# Binder edits against a RelB family antitoxin

The target is a bacterial type II toxin-antitoxin system RelB family antitoxin.

Target sequence: MTKTTTVSVRLTEDDKRLIQHYAQVHALSSSELLKQATLEKIEDEVDLALYHQAMNDFHQDSTTYTPEEVDKLLGFTDV

Starting binder: SREMFKTLEKIARAVPAVDYPVEEIISIMKSILGFVLENMPPSKLRDDFAESASKFIKDLEEGKLNKEEIERKKRRLYRKLLEAIDDHLANQ

Here is the predicted structure of the unmutated complex.
Amino acid sequence: MTKTTTVSVRLTEDDKRLIQHYAQVHALSSSELLKQATLEKIEDEVDLALYHQAMNDFHQDSTTYTPEEVDKLLGFTDV
Amino acid sequence: SREMFKTLEKIARAVPAVDYPVEEIISIMKSILGFVLENMPPSKLRDDFAESASKFIKDLEEGKLNKEEIERKKRRLYRKLLEAIDDHLANQ
């Protein structure tokens, strides 16, 4: 169970105006925009790191699966 | 069984690297989702994966996603799947 908390960021006046304008155009508060953009970037980087490991493994062993093979391996076969 | 989830883990680690046509992405994700719903007890991680996978399949079927969005969401889903599998196996 997690309580909310706050992080502050100091911005130049120009950056603040840019963020505020963009947030307004997309019907978001500045806080919502900053939160969404930052968290999505972090999650994308975590996802990409895992994907790169999959690509490294694939280059060493190019085992792949067709949809039919996935069904068979997971126990979904035509009877 | 533990062996079937190890097999699912192997699939989940290999599939993201393969450039499947959209129809095959859908088919594979439907099979994985069906297996998870039938064989993995409800949990926060399992339910999060299942909900996200269902929405992804629907968005793909409706043609809502461009190539970049498909790849980004696919990577997210396979990470969620692996986390759900690890959690499940840890509780066995």
């Amino acid at each position: 169970m997690t309580k909310t908390t706050t992080v502050s960021v100091r911005l130049t006046e120009d950056d603040k105006r840019l963020i505020q304008h963009y947030a307004q155009v997309h019907a978001l508060s500045s806080s919502e925009l900053l939160k969404q953009a930052t968290l999505e970037k972090i999650e994308d980087e975590v996802d990409l790191a895992l994907y790169h490991q999959a690509m490294n493994d694939f280059h060493q062993d190019s085992t792949t699966y067709t949809p039919e093979e996935v069904d068979k391996l997971l126990g979904f076969t035509d009877v | 069984s533990r062996e079937m989830f190890k097999t699912l883990e192997k699939i989940a680690r290999a599939v993201p690297a393969v450039d499947y046509p959209v129809e095959e992405i859908i088919s594979i994700m439907k099979s994985i989702l069906g297996f998870v719903l039938e064989n993995m007890p409800p949990s926060k991680l399992r339910d999060d994966f299942a909900e996200s996978a269902s929405k992804f399949i629907k968005d793909l079927e409706e043609g809502k996603l461009n190539k970049e969005e498909i790849e980004r969401k696919k990577r997210r889903l396979y990470r969620k799947l692996l986390e759900a599998i690890d959690d499940h196996l840890a509780n066995q």

Every structure and binding outcome here comes from prediction, and nothing has been measured.

## K10R + R75K

What happens when the binder's Lys10 (helix 1) and Arg75 (helix 4) trade identities?

Predicted affinity is far lower than for the starting design, the first incumbent. Lys10 originally grazes target Tyr65, while Arg75 lies against target Asp47, Leu48 and Tyr51. The mutant has no reliable pose. Lysine keeps the charge but lacks arginine's flat guanidinium group, which may matter beside Tyr51, though either edit could be responsible.

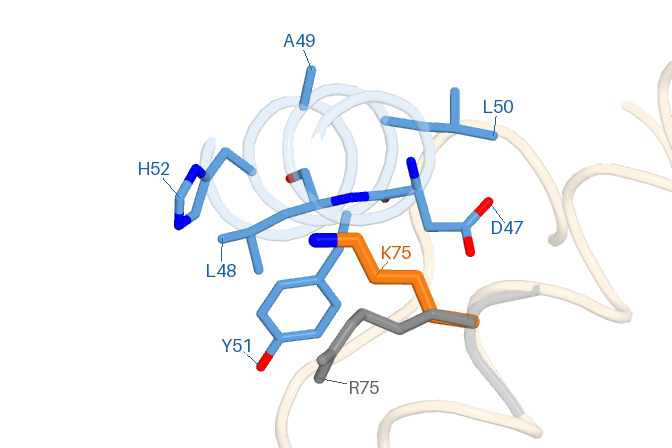
R75K laid onto the incumbent's pose, with the old side chain gray, the new one orange, and target residues including Asp47, Leu48 and Tyr51 blue. Only one of the repeated predictions is pictured each time, with dashes for its possible hydrogen bonds; the discussion ignores those that don't recur across predictions.

## A17R + R79Q

How does the binder fare with arginine at 17 in helix 1 and glutamine at 79 in helix 4?

Its predicted affinity is far lower, and its placement is uncertain. The incumbent's Ala17 touches target Met55 and Phe58, and its Arg79 forms salt bridges with target Glu43 and Asp47. Putting charge on a nonpolar patch and removing it from an acidic one could both hurt.

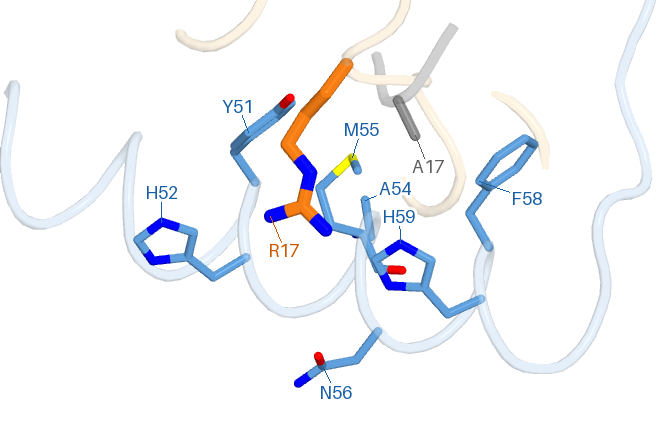
A17R overlaid on the incumbent's pose, near target Met55 and Phe58.

## E24Q + R75G

What follows from glutamine at 24 in helix 2 and glycine at 75?

This mutant is far lower in predicted affinity, with no dependable pose. Binder Glu24, which rests on target Pro67, loses its charge. Glycine removes the side chain that meets target Asp47, Leu48 and Tyr51, and may loosen helix 4. The effects cannot be separated.

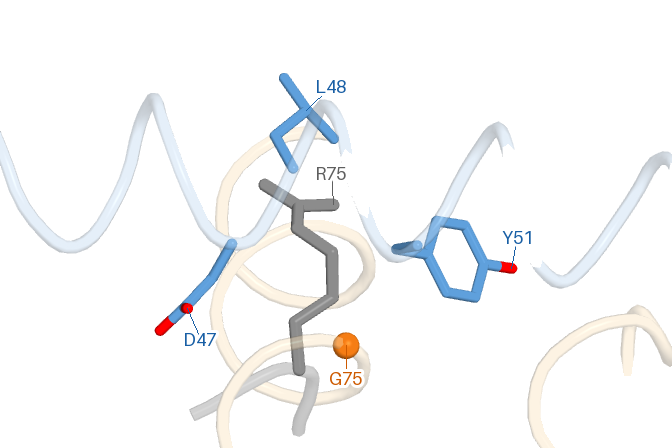
R75G with target Asp47, Leu48 and Tyr51.

## E24R

What does reversing the charge at binder position 24 do?

Predicted affinity is lower. Arginine touches target Pro67 as glutamate does, and binder Val15 gains contact with target Tyr65, so the contacts do not explain the decline.

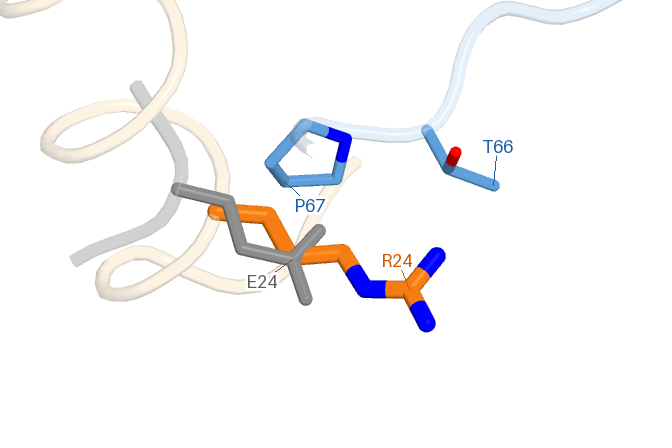
E24R beside target Thr66 and Pro67.

## I28A

What if Ile28 in the binder's helix 2 shrinks to alanine?

The result is a far lower predicted affinity. Isoleucine sits against target Pro67 and Val70, whereas the mutant cannot be placed with confidence. This single edit suggests that the patch needs substantial nonpolar bulk.

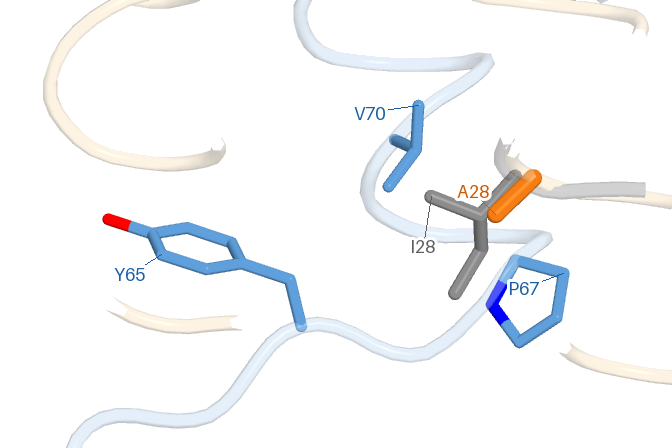
I28A with target Tyr65, Pro67 and Val70.

## V18I + E24R

How does isoleucine at binder loop position 18 combine with arginine at 24?

Together they give lower predicted affinity than the incumbent. Ile18 keeps valine's contact with target Thr64 and also reaches Phe58, while Arg24 stays on Pro67. The extra contact evidently fails to offset E24R, which is unfavorable alone.

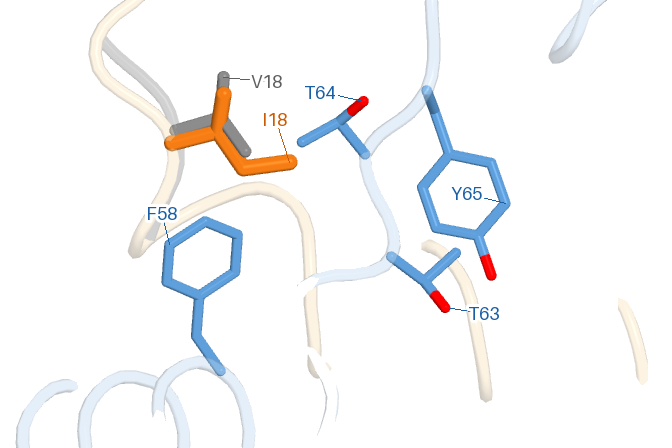
V18I near target Phe58 and Thr64.

## K10L + L82K

What comes of leucine at 10 in helix 1 and lysine at 82 in helix 4?

Predicted affinity is higher, and this mutant becomes the incumbent. Leu10 brushes target Phe58 as well as Tyr65, and Lys82 keeps leucine's contact with target Leu50. Binder Arg13 gains a backbone hydrogen bond to target Tyr51 and touches Met55, and binder Pro16 meets Tyr51. Meanwhile, binder Thr7 leaves target Leu73, and Ala17 leaves Met55 and Phe58. Helix 1 seems to settle differently, but neither edit can be credited alone.

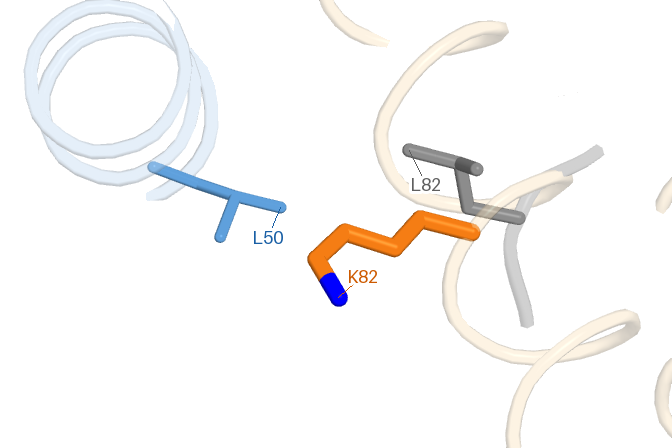
L82K beside target Leu50.

## L10F + A14I

What do larger nonpolar side chains at 10 and 14 in helix 1 bring?

They bring lower predicted affinity. Binder Phe10 presses on target Tyr65, which leucine only skims, and Ile14 extends alanine's Tyr65 contact to Thr64. Binder Ala17 regains target Met55, but target Tyr51 loses its hydrogen bond with binder Arg13 and its contact with binder Tyr78. The added bulk may displace neighboring interactions.

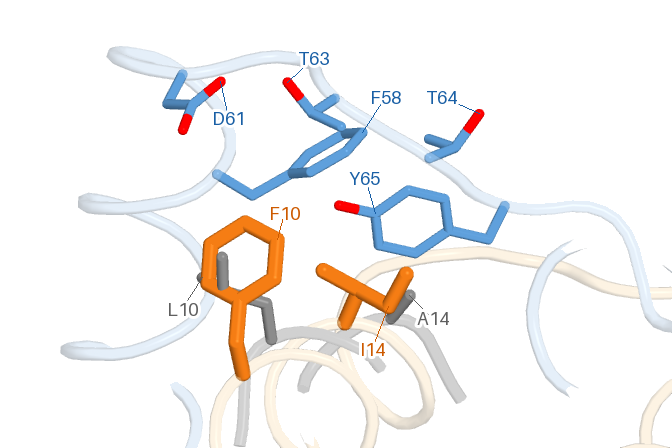
L10F and A14I near target Phe58, Thr64 and Tyr65.

## F35I + Y78K

How does the binder respond to isoleucine at 35 in helix 2 and lysine at 78 in helix 4?

Predicted affinity ends up far lower, without a trustworthy pose. In the incumbent, Phe35 covers target Leu74 and Phe76, and Tyr78 lies on target Tyr51 and Ala54. Losing either broad aromatic surface could account for this.

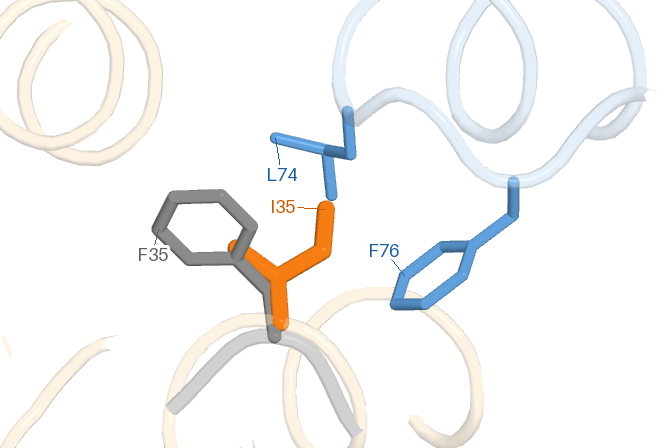
F35I superimposed on the incumbent's pose, by target Leu74 and Phe76.

## A17I

What happens when Ala17 in helix 1 becomes isoleucine?

The mutant has higher predicted affinity and takes over as the incumbent. Where alanine makes a backbone hydrogen bond to target Tyr51, isoleucine nestles against Tyr51, Ala54, Met55 and Phe58, plausibly burying more of this nonpolar patch. Binder Arg13 shifts from target Tyr51 and Met55 to Asp57 and the Asp61 backbone. Binder Thr7 regains target Leu73, while Arg72 loses a salt bridge with target Asp44.

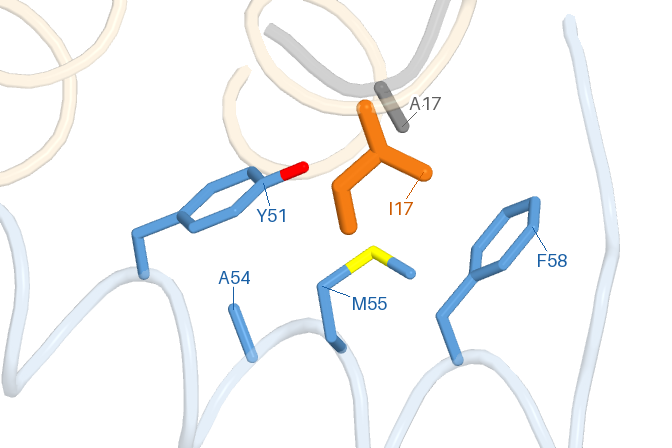
A17I with target Tyr51, Ala54, Met55 and Phe58.

## R13S

What is the effect of serine in place of Arg13 in helix 1?

Predicted affinity is lower. Arginine runs along target Ala54, Asp57 and Phe58 and hydrogen bonds to the Asp61 backbone. Serine, apparently too short for this role, scarcely reaches Ala54. Binder Thr7 also loses target Leu73.

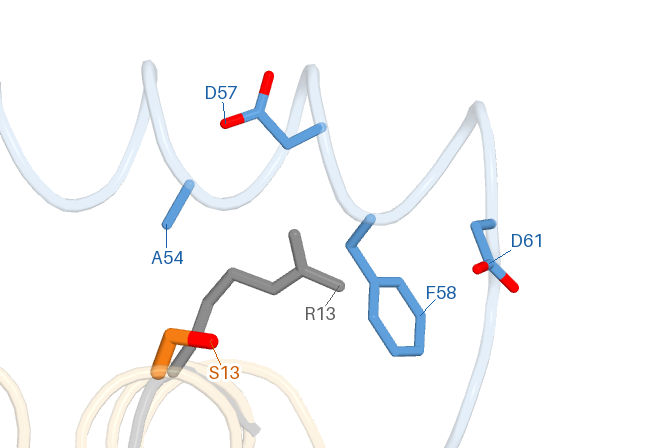
R13S with target Ala54, Asp57, Phe58 and Asp61.

## S31A

What if Ser31 in helix 2 loses its hydroxyl?

Predicted affinity is essentially unchanged, so the incumbent stays. Serine's hydrogen bond to target Asp71 gives way to faint contacts with Val70, Asp71 and Leu74. Binder Leu10 gains packing on target Tyr65, while binder Arg13 and Phe35 lose target Asp57 and Phe76, respectively. The hydrogen bond appears dispensable.

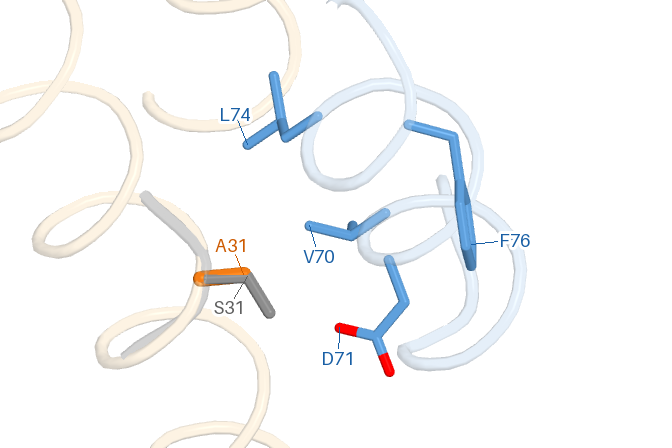
S31A near target Val70, Asp71 and Leu74.

## P16W

How does tryptophan compare with proline at 16 in helix 1?

It leaves predicted affinity lower. Proline rests on target Tyr51, but the larger ring hardly touches it, suggesting a poor fit. Binder Val18 loses target Thr64, although binder Arg72 gains a salt bridge with target Glu40.

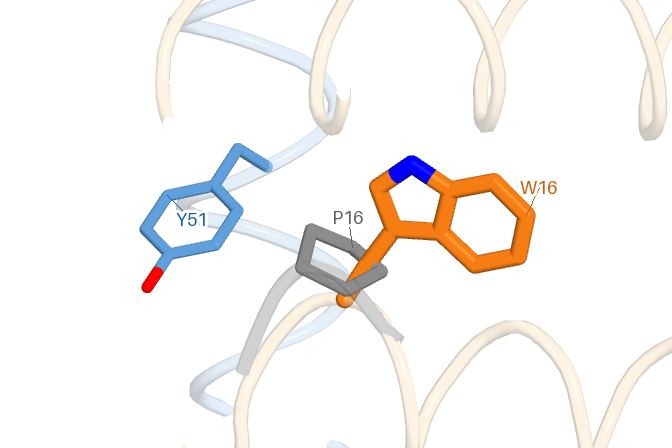
P16W beside target Tyr51.

## A14T

What does threonine do at 14 in helix 1?

Predicted affinity holds about level, and the edit is not kept. Threonine firms up alanine's marginal contact with target Tyr65, but binder Thr7 loses target Leu73, so the changes may cancel.

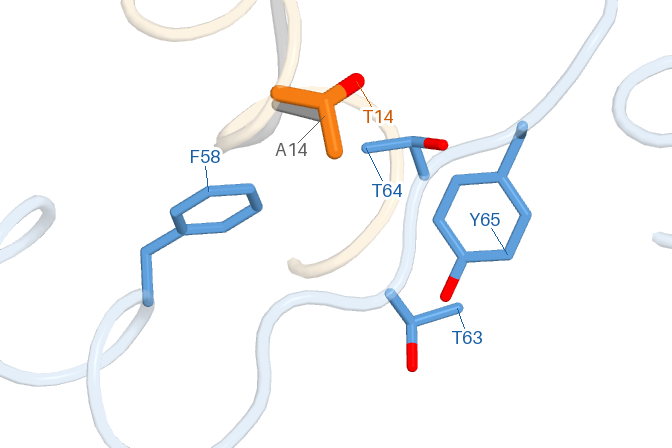
A14T near target Thr64 and Tyr65.

## A14T + P16L

And when threonine at 14 is paired with leucine at 16?

The incumbent remains, as predicted affinity is much the same. Binder Thr14 contacts target Thr64 and Tyr65, and Leu16 preserves proline's contact with Tyr51. Binder Arg72 regains its salt bridge with target Asp44, while Ile17 and Arg79 lose packing on target Tyr51 and Asp47, respectively. These moderately sized replacements seem tolerated.

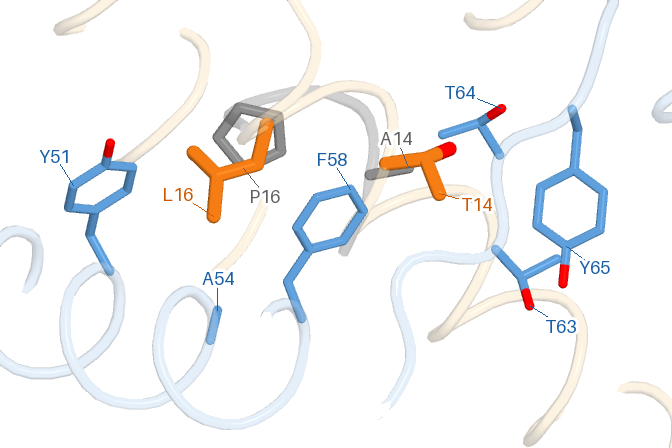
A14T and P16L with target Tyr51, Thr64 and Tyr65.

## I17Y + Y78K

What results from tyrosine at 17 in helix 1 and lysine at 78 in helix 4?

Predicted affinity is far lower, and no convincing pose emerges. Tyrosine may crowd the patch around target Met55 and Phe58 that Ile17 fills, while lysine removes the binder ring lying on target Leu50 and Ala54. Both mutants carrying Y78K fare poorly, but it is never tested alone.

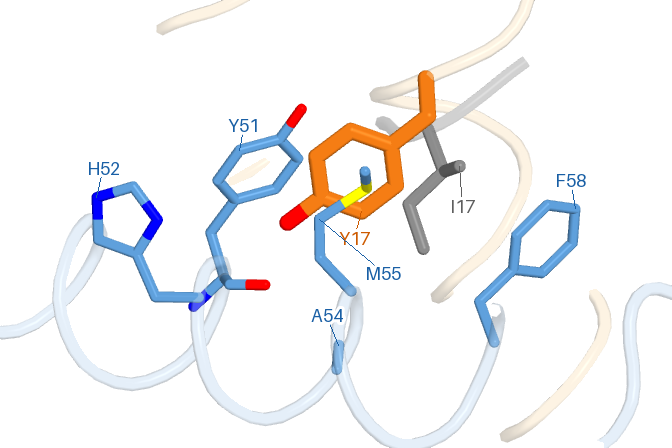
I17Y laid onto the incumbent's pose, near target Tyr51, Ala54, Met55 and Phe58.

## What this target wants from a binder

The best design carries K10L + A17I + L82K, with a confidently modelled interface and far higher predicted affinity than the start.

Final binder: SREMFKTLELIARAVPIVDYPVEEIISIMKSILGFVLENMPPSKLRDDFAESASKFIKDLEEGKLNKEEIERKKRRLYRKLKEAIDDHLANQ

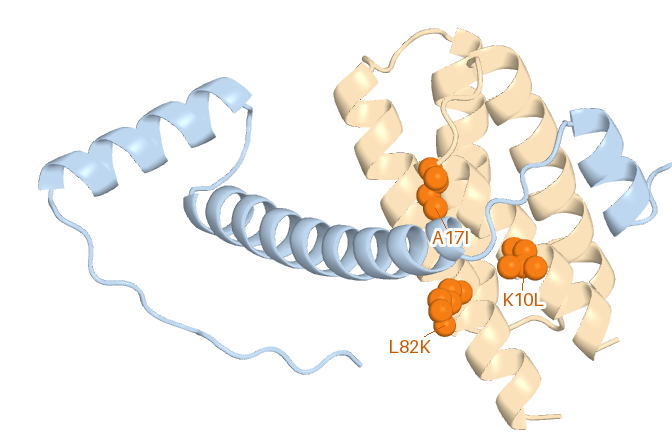
The final complex, with the target pale blue, the binder pale orange, and side chains that differ from the start as orange spheres.

The predictions favor branched nonpolar side chains at two binder positions: Ile17 against target Tyr51, Ala54, Met55 and Phe58, and Ile28 against target Pro67 and Val70. They also favor the long reach of binder Arg13 toward target Asp57 and Asp61. Leu10 and Lys82 are supported only as a pair.

In the final model, binder Met4, Leu8, Ile11 and Phe35 cover the nonpolar region around target Leu74, and Tyr78 lies on target Leu50 and Ala54. Binder Arg76 and Arg79 pair with the acidic stretch from target Glu40 to Asp47, with Arg75 alongside on target Leu48 and Tyr51. These look worth keeping, although none is tested by a single edit.

Binder position 31 tolerates alanine, 14 tolerates threonine, and 16 accepts leucine alongside Thr14. The predictions argue against alanine at 28, serine at 13, arginine at 24, tryptophan at 16, and combined added bulk at 10 and 14.